Client: My target is a PTS EIIB type-2 domain-containing protein from Candidatus Cryosericum terrychapinii: MGHQYLIYVACGNAAASASLVGSRLSELLKAEKIETRVETMRVVEVAGHVATKRPALVVITAGSVFSREGLPGDLPVMSGLPLMTMVGVGDFIKKVKEALHLGA

My starting nanobody is: QVQLQESGGGLVQPGGSLRLSCAASGSTSSIVVMGWYRQAPGKQRELVAAILRGGSTNYADSVKGRFTISRDNAKNTVYLQMNSLKPEDTAVYYCTADDSSDGRDYWGQGTQVTVSS

This is the structural model for those sequences.
Amino acid sequence: MGHQYLIYVACGNAAASASLVGSRLSELLKAEKIETRVETMRVVEVAGHVATKRPALVVITAGSVFSREGLPGDLPVMSGLPLMTMVGVGDFIKKVKEALHLGA
Amino acid sequence: QVQLQESGGGLVQPGGSLRLSCAASGSTSSIVVMGWYRQAPGKQRELVAAILRGGSTNYADSVKGRFTISRDNAKNTVYLQMNSLKPEDTAVYYCTADDSSDGRDYWGQGTQVTVSS
């Protein structure tokens, strides 16, 4: 590998949720030898940031509805809920690896 | 497949201590989280403690400062040290492991912890 994956983690009203999810995501992926750069932001900022620098994955922690409007159709977007609740983390990380094209 | 084997439950007086152990065996290379849940009669199952493969821990508020989760990295074994036990801690305790290769969470059979005078 030697490759670092850019991941955006986006929150709505609860800014601490993006920090928590981002920290847990980075730790879990690093333990599987997957290096990431995680940038946290608000959901309203995602489209602008993607237009400037496209990430490999967007993870949403917002309680509000997130819209893909203005985003590339092939950009993976996932709910970060498993990393807030600590339920379903294995399935979540499996899906993250699939979105990063790891394990195919 | 992952098999989980729990041990260390039992009967203890209030204020006492117990140490639970859980060994994972089988295809363990993709286990990313191990932890403990508990379920008391008539209540919903709740997370007690979890430890991420990287070492970070998460605890239920009701056990913080009294319970400690730890992991032996070489053995895929987690421990739950339970100090200052209260009657409210009486429950069946379940070990869990989350696997990132098959996306499944695995559960032990449960071990009873009873805190009573």
């Amino acid at each position: 590998m030697g490759h670092q994956y850019l991941i955006y983690v986006a929150c709505g009203n609860a800014a601490a949720s993006a920090s928590l999810v981002g920290s847990r995501l980075s730790e879990l992926l690093k333990a599987e030898k997957i290096e990431t750069r995680v940038e946290t932001m608000r959901v309203v900022e995602v489209a602008g940031h993607v237009a400037t620098k496209r990430p490999a994955l967007v993870v949403i922690t917002a309680g509000s509805v997130f819209s893909r409007e203005g985003l590339p159709g092939d950009l993976p977007v996932m709910s970060g809920l498993p990393l807030m609740t600590m339920v379903g983390v294995g399935d979540f990380i499996k899906k993250v690896k699939e979105a990063l094209h790891l394990g195919a | 497949q992952v098999q989980l084997q729990e041990s260390g439950g039992g009967l203890v007086q209030p204020g006492g201590s117990l140490r639970l152990s859980c060994a994972a065996s089988g295809s363990t290379s993709s286990i990313v989280v191990m932890g403990w849940y508990r379920q008391a009669p008539g209540k919903q199952r709740e997370l007690v403690a979890a430890i991420l493969r990287g070492g970070s821990t998460n605890y239920a508020d009701s056990v913080k400062g009294r319970f400690t989760i730890s992991r032996d990295n070489a053995k895929n074994t987690v421990y739950l040290q339970m100090n200052s036990l209260k009657p409210e801690d009486t429950a069946v305790y379940y070990c869990t492991a989350d696997d990132s290769s098959d996306g499944r969470d695995y559960w032990g059979q449960g071990t009873q912890v009873t805190v009573s005078s």

With residues numbered sequentially along each chain, how does it sit?

Consultant: The structures and binding effects here are all computed estimates that still need experimental confirmation. In CDR2, Leu52 rests on target Arg24, Glu27, Leu28 and Met86, Arg53 lies against target Ala31, and Gly55 and Ser56 hydrogen-bond to target Glu27. In CDR1, Val32 meets target Glu32, while Val33 covers target Met86 and Val89. In CDR3, Asp98 hydrogen-bonds to the backbone of target Val89, and Ser100 to target Glu32 and Lys97.

Client: Binder Asn58 only grazes target Arg24 and Met86. How does p.Asn58Leu alter recognition?

Consultant: Predicted recognition improves. Leucine settles against Met86, in a target loop, and probably suits that greasy side chain better than a polar amide does. This becomes the best design so far.

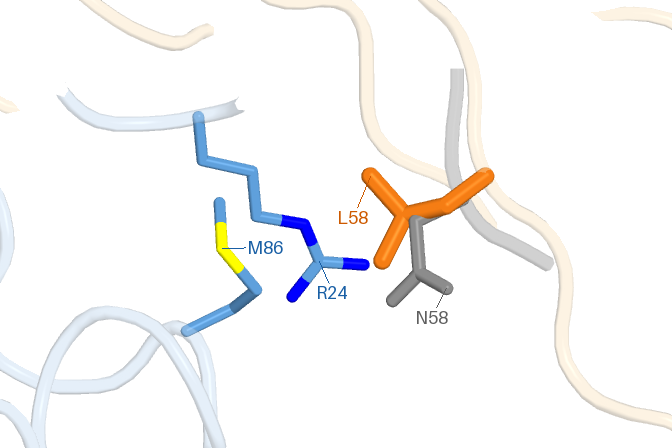
The p.Asn58Leu site near target Arg24 and Met86, with the old side chain gray, the new one orange and target residues blue. Each close-up shows one of several predicted models, with close polar atoms joined by dashes; a bond that most other predictions lack is treated as absent in the text.

Client: Ser100 also lies against target Ile93. Is binding diminished in the p.Ser100Val mutant?

Consultant: Yes, in the prediction. Valine contacts target Ile93 and Lys94 but cannot make serine's side-chain hydrogen bonds. That likely outweighs a new salt bridge from binder Arg53 to target Glu32. Serine stays.

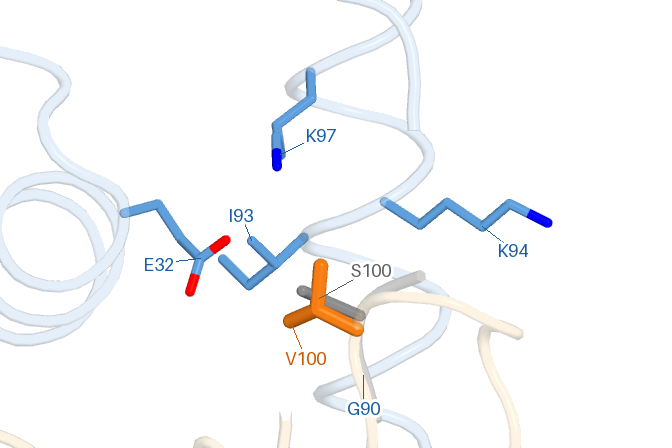
Substitution p.Ser100Val among target Glu32, Ile93, Lys94 and Lys97.

Client: Gly54 hardly reaches target Glu27 and Ala31, and Ser101 skims target Lys94. Rank p.Gly54Leu/p.Ser101Tyr against the best design so far.

Consultant: The mutant is predicted to bind more strongly, so both substitutions carry forward. Leu54 lies along the target helix at Glu27, Lys30 and Ala31, and binder Val32 gains contact with target Leu28. Tyr101 only brushes target Lys94 and Lys97. Leucine's added packing is a plausible cause, but this pair cannot assign credit.

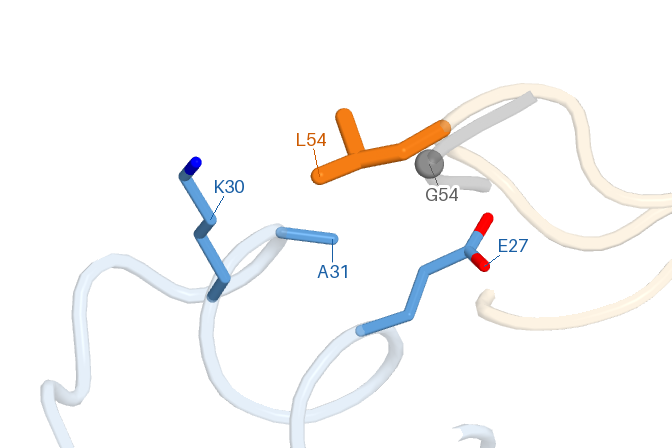
Substitution p.Gly54Leu beside target Glu27, Lys30 and Ala31.

Client: Leu52 now rests on target Arg24, Glu27 and Leu28, and Leu58 on target Met86. Would you expect p.Leu52Asn/p.Leu58Trp to help engagement?

Consultant: No, it should hinder engagement severely, and no reliable binding pose emerges. Asparagine may be too polar or tryptophan too bulky, but their effects cannot be separated. Both leucines remain.

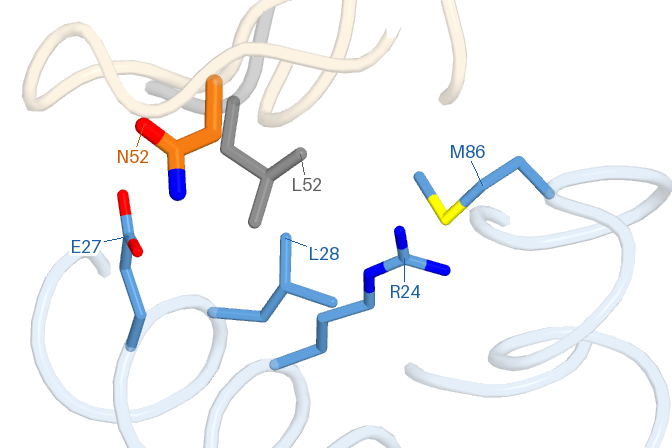
Substitution p.Leu52Asn, overlaid on the earlier pose, with target Arg24, Glu27, Leu28 and Met86.

Client: Val32 sits against target Leu28 and Glu32. Tell me plainly whether p.Val32Arg helps or harms.

Consultant: It harms predicted binding badly, leaving no trustworthy pose. Despite the nearby glutamate, a long, charged side chain probably cannot fit where compact valine meets the target's leucine.

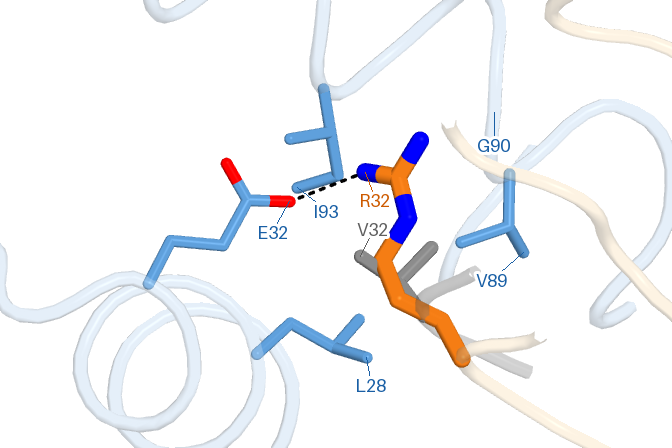
Substitution p.Val32Arg near target Leu28, Glu32 and Ile93.

Client: Ser100 links target Glu32 and Lys97. Before I put p.Ser100Arg on the order sheet, does it hurt binding?

Consultant: Yes, predicted binding suffers greatly. Arginine forms a salt bridge with Glu32 but brings positive charge close to Lys97, and binder Val32 loses its contacts with target Leu28 and Glu32. A small, neutral hydroxyl seems better suited to sitting between opposite charges.

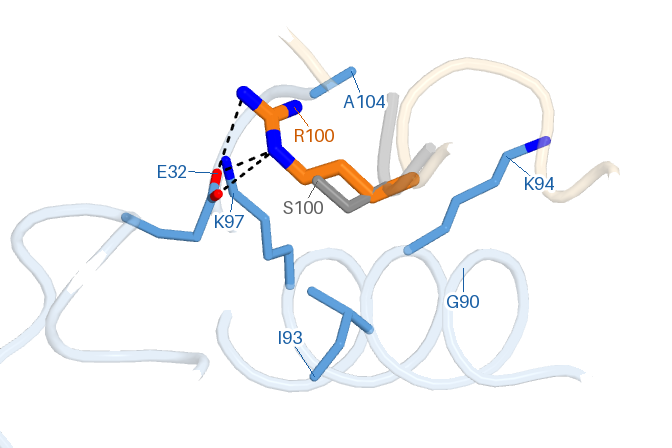
Substitution p.Ser100Arg among target Glu32, Gly90, Ile93 and Lys97.

Client: Leu54 covers target Glu27, Lys30 and Ala31. What does p.Leu54Tyr do to recognition?

Consultant: Modelled recognition worsens sharply. Tyrosine retains Glu27 and Ala31, even adding a backbone hydrogen bond to Glu27, but loses Lys30. The ring may fit this helix surface poorly, though the contacts hardly explain so large a drop.

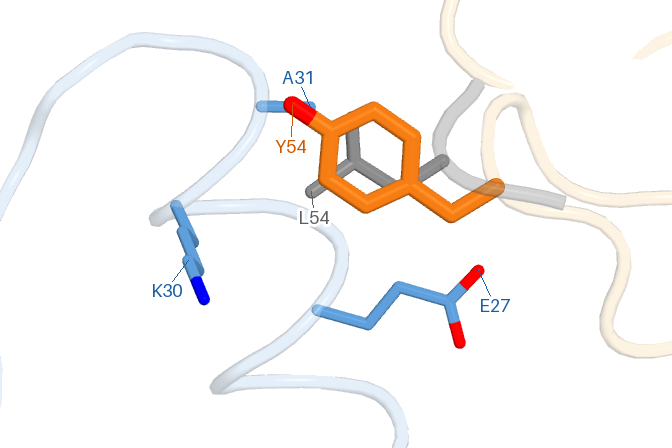
Substitution p.Leu54Tyr beside target Glu27, Lys30 and Ala31.

Client: Asp99 just skirts target Gly90 and Asp91, while Ser100 bonds to target Glu32 and Lys97. Is binding diminished with p.Asp99Lys/p.Ser100His?

Consultant: Yes, it is predicted to be greatly diminished, with no dependable pose. Reversing a charge and replacing the hydroxyl with a ring could each disturb CDR3, so neither takes the blame alone.

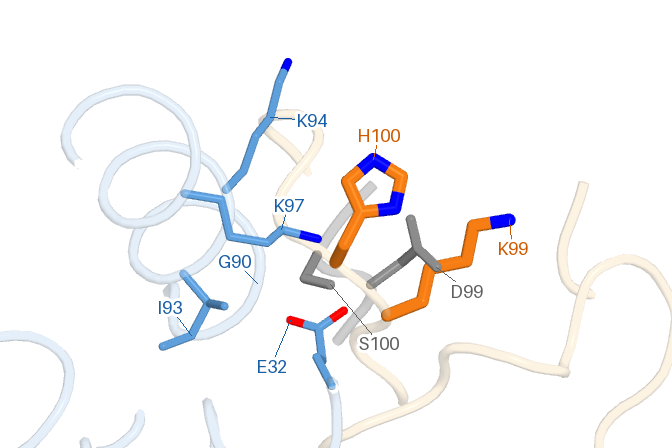
Substitutions p.Asp99Lys/p.Ser100His, overlaid on the earlier pose, near target Glu32, Gly90 and Lys97.

Client: Gly55 makes a backbone hydrogen bond to target Glu27. Which binds more strongly, p.Gly55Ser or the best design so far?

Consultant: The best design so far, by prediction. Ser55 loses that bond and scarcely meets Glu27. Glycine may allow a backbone shape that serine disfavors.

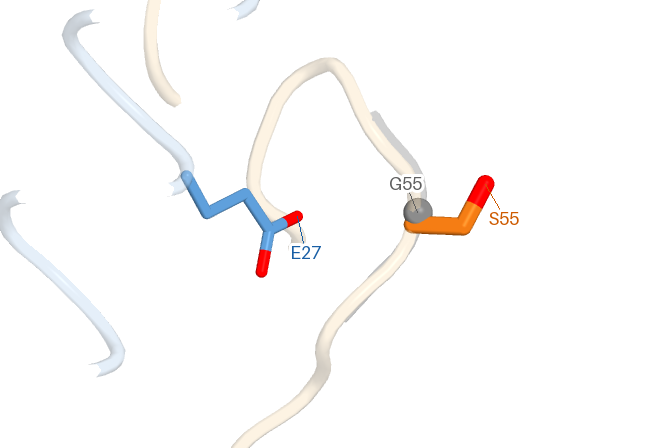
Substitution p.Gly55Ser next to target Glu27.

Client: Leu52 contacts target Arg24, Glu27 and Leu28, and Asp102 has slight contact with target Lys94. Would you expect p.Leu52Gly/p.Asp102Asn to help?

Consultant: No, it should hinder engagement greatly, and no convincing pose is found. Removing leucine's side chain could leave a gap against the helix, but neutralizing an acid near Lys94 may also matter.

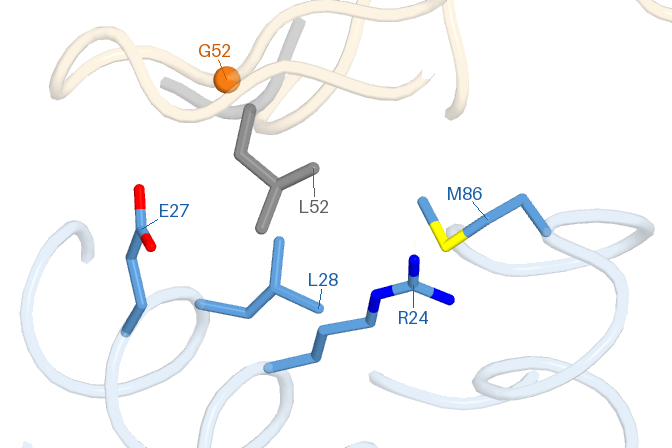
Substitution p.Leu52Gly, overlaid on the earlier pose, with target Arg24, Glu27, Leu28 and Met86.

Client: Back to Leu54, on target Glu27, Lys30 and Ala31. Plainly, does p.Leu54Arg help or harm?

Consultant: It harms predicted binding a great deal. Arginine reaches the same residues but puts its positive charge near Lys30. Repulsion is a likely contributor, though neutral tyrosine also fares badly, so shape probably matters too.

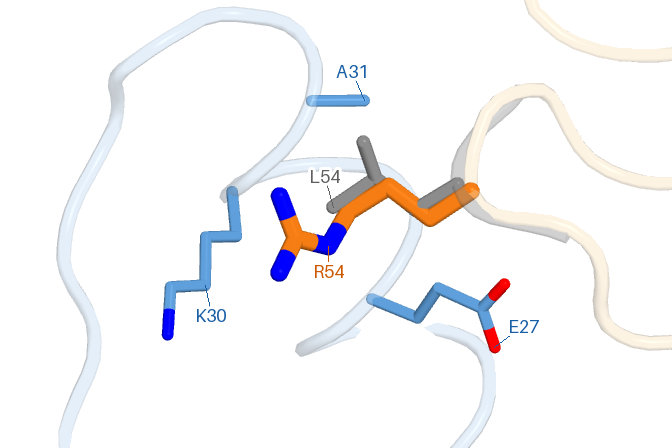
Substitution p.Leu54Arg beside target Glu27, Lys30 and Ala31.

Client: Before I order p.Ser100Asp, replacing serine's link to target Glu32 and Lys97, does it hurt binding?

Consultant: Yes, computed binding suffers heavily, and the pose becomes uncertain. Aspartate could attract Lys97 but would probably repel Glu32, mirroring arginine's difficulty. Neither charge appears welcome here.

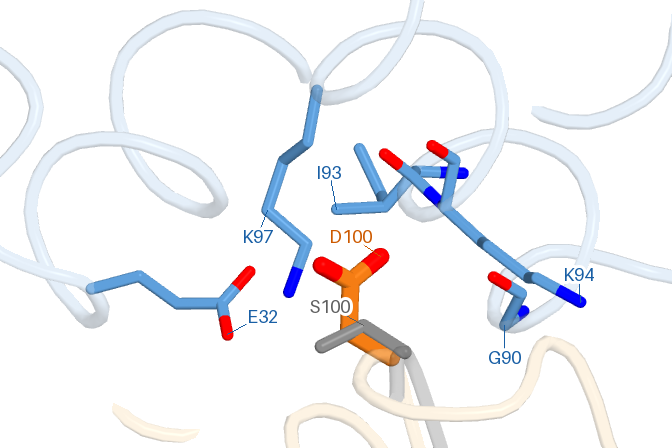
Substitution p.Ser100Asp, overlaid on the earlier pose, among target Glu32, Ile93 and Lys97.

Client: Val33 touches target Met86 and Val89, and Arg53 touches target Ala31. How does p.Val33Ile/p.Arg53Ser change recognition?

Consultant: Recognition worsens in the prediction. Ile33 keeps Val89 but loses Met86, Ser53 hardly reaches Ala31, and binder Val32 loses target Glu32. Thinner packing probably explains it, though either substitution could be responsible.

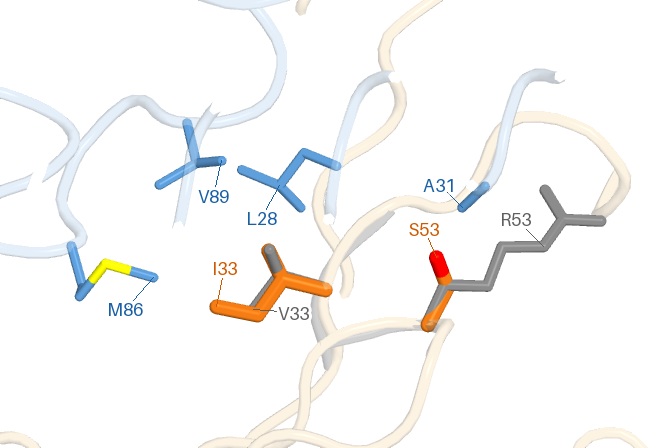
Substitutions p.Val33Ile/p.Arg53Ser with target Leu28, Ala31, Met86 and Val89.

Client: Ser56 hydrogen-bonds to target Glu27 through both backbone and side chain. Is binding diminished with p.Ser56Ala?

Consultant: Yes, predicted binding is diminished. The backbone bond survives, but the side-chain bond goes with the hydroxyl, suggesting that this extra hold on the glutamate is useful.

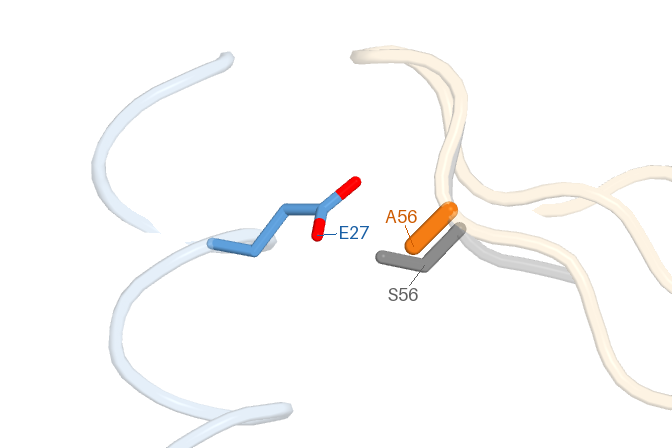
Substitution p.Ser56Ala next to target Glu27.

Client: Rank p.Leu54Gly, which removes the side chain lying on target Glu27, Lys30 and Ala31, against the best design so far.

Consultant: The best design so far is predicted to be stronger. Glycine only grazes Glu27 and Ala31, and binder Val32 loses target Leu28. Since Tyr101 is still present, this shows Leu54 contributing in its own right, probably through packing. Yet glycine costs less than tyrosine or arginine, so a poor fit seems worse than an empty space.

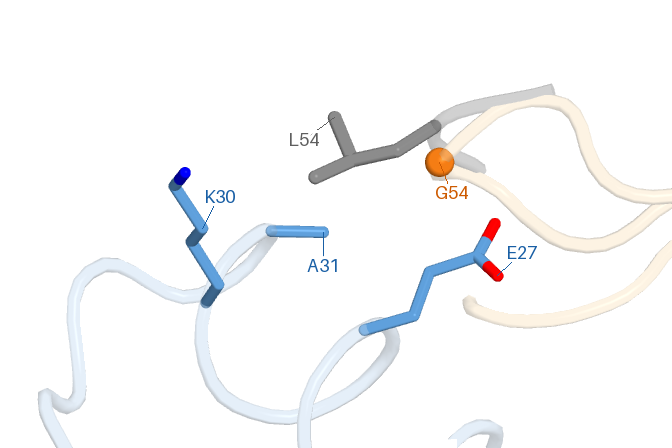
Substitution p.Leu54Gly beside target Glu27, Lys30 and Ala31.

Client: Asp99 makes only glancing contact with target Gly90 and Asp91. Would you expect p.Asp99Glu to help engagement?

Consultant: No, it should hinder engagement markedly, with no credible pose, although the charge is unchanged. The contacts do not explain this; aspartate may help shape CDR3.

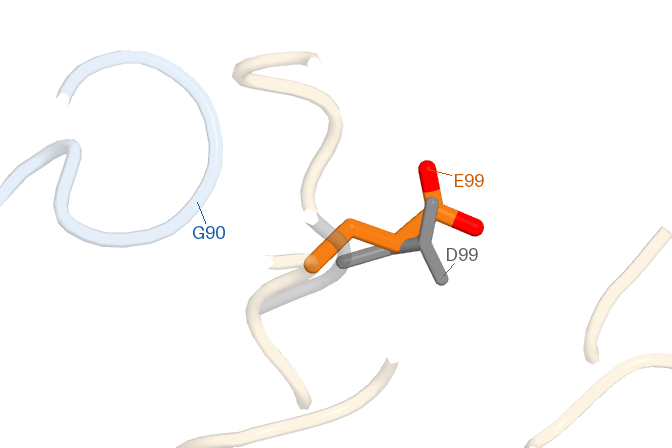
Substitution p.Asp99Glu, overlaid on the earlier pose, near target Gly90.

Client: Asp98 bonds to the backbone of target Val89 and Gly90, and Gly103 shares a backbone hydrogen bond with target Asp91. Does p.Asp98Phe/p.Gly103Ile help or harm?

Consultant: It harms modelled binding severely, and no pose is reliable. Phenylalanine cannot accept aspartate's hydrogen bonds, and isoleucine may restrict the loop's backbone. Either could be enough.

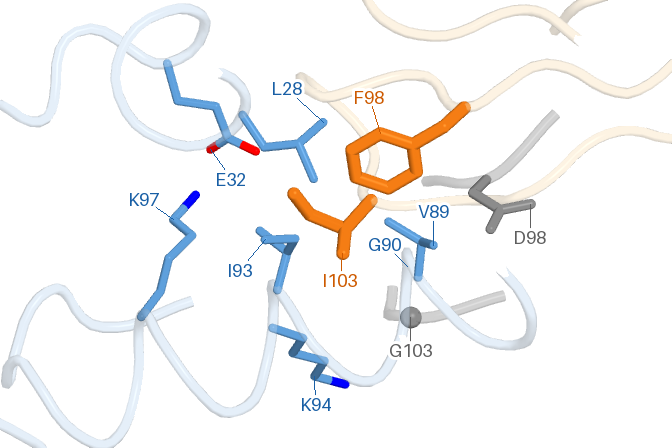
Substitutions p.Asp98Phe/p.Gly103Ile with target Val89, Gly90, Ile93 and Lys94.

Client: Arg53 rests on target Ala31, and Ser56 bonds to target Glu27. Before p.Arg53Lys/p.Ser56Thr goes on the order sheet, does it hurt?

Consultant: No, it is predicted to be essentially neutral. Lysine still lies against Ala31, and threonine keeps both bonds to Glu27, presumably because each preserves the relevant chemistry. With no clear gain, neither carries forward.

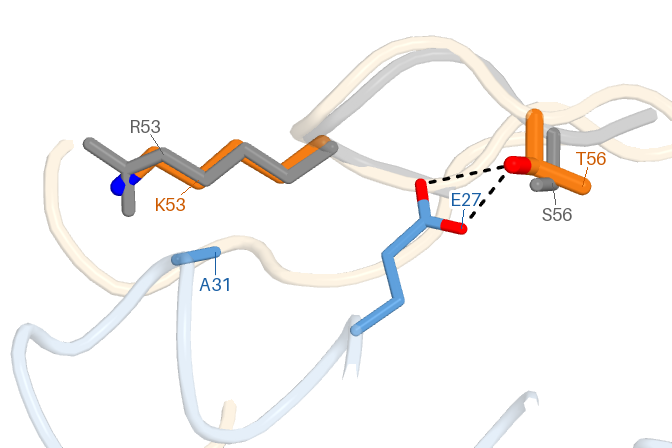
Substitutions p.Arg53Lys/p.Ser56Thr with target Glu27 and Ala31.

Client: Leu54 spans target Glu27, Lys30 and Ala31, and Leu58 meets target Met86. How does p.Leu54Ile/p.Leu58Tyr alter recognition?

Consultant: Predicted recognition worsens substantially. Ile54 retains only Glu27, while Tyr58 still contacts Met86. Isoleucine's branching close to the backbone may spoil the fit, but tyrosine's share is unknown.

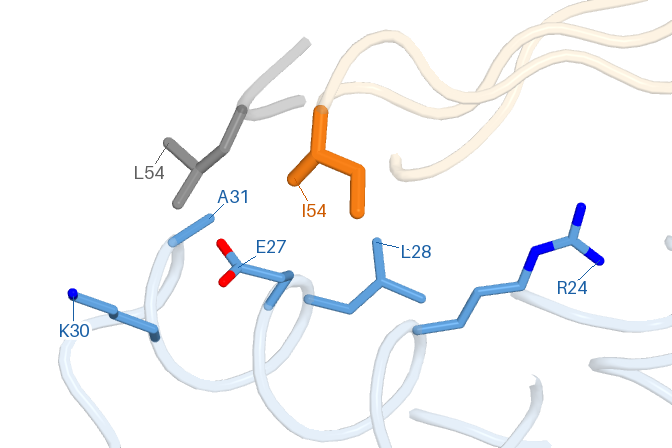
Substitution p.Leu54Ile with target Glu27, Lys30 and Ala31.

Client: Which design is best overall?

Consultant: The one carrying p.Gly54Leu/p.Asn58Leu/p.Ser101Tyr. It has a confidently modelled interface and is predicted to bind far better than the start. Its sequence is: QVQLQESGGGLVQPGGSLRLSCAASGSTSSIVVMGWYRQAPGKQRELVAAILRLGSTLYADSVKGRFTISRDNAKNTVYLQMNSLKPEDTAVYYCTADDSYDGRDYWGQGTQVTVSS

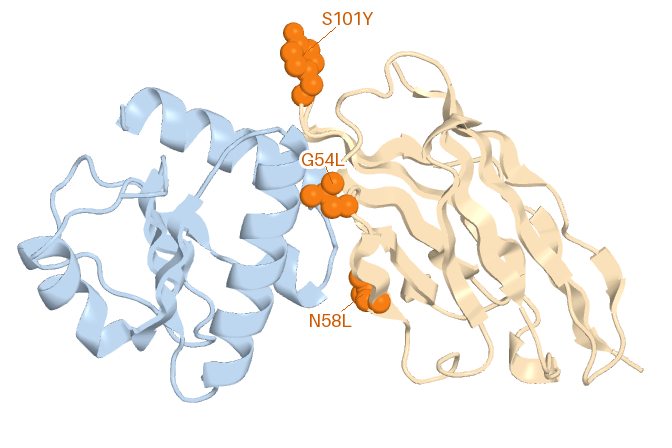
The whole final complex, with the target pale blue, the binder pale orange and side chains that differ from the start as orange spheres.

Client: So what does this target want from a binder?

Consultant: The predictions favor moderately sized hydrophobic side chains: binder Leu54 along the target helix at Glu27, Lys30 and Ala31, Leu58 on target Met86, and Val32 against target Leu28. Leu52 and Val33 look worth keeping, though they change only in paired substitutions. Tyr101's own value is unresolved.

They also favor precise hydrogen bonding. Target Glu27 pairs with the backbone of binder Gly55 and a hydroxyl at binder position 56, where threonine is tolerated alongside Lys53. Target Glu32 and Lys97 suit small, neutral Ser100. Keep binder Asp99, and preferably Asp98 and Gly103, which hold the target backbone from Val89 to Asp91.

On these predictions, avoid arginine at binder position 32, tyrosine or arginine at 54, and either charge or loss of the hydroxyl at 100. A nearby opposite charge does not guarantee a gain, and even lengthening Asp99 to glutamate can be costly.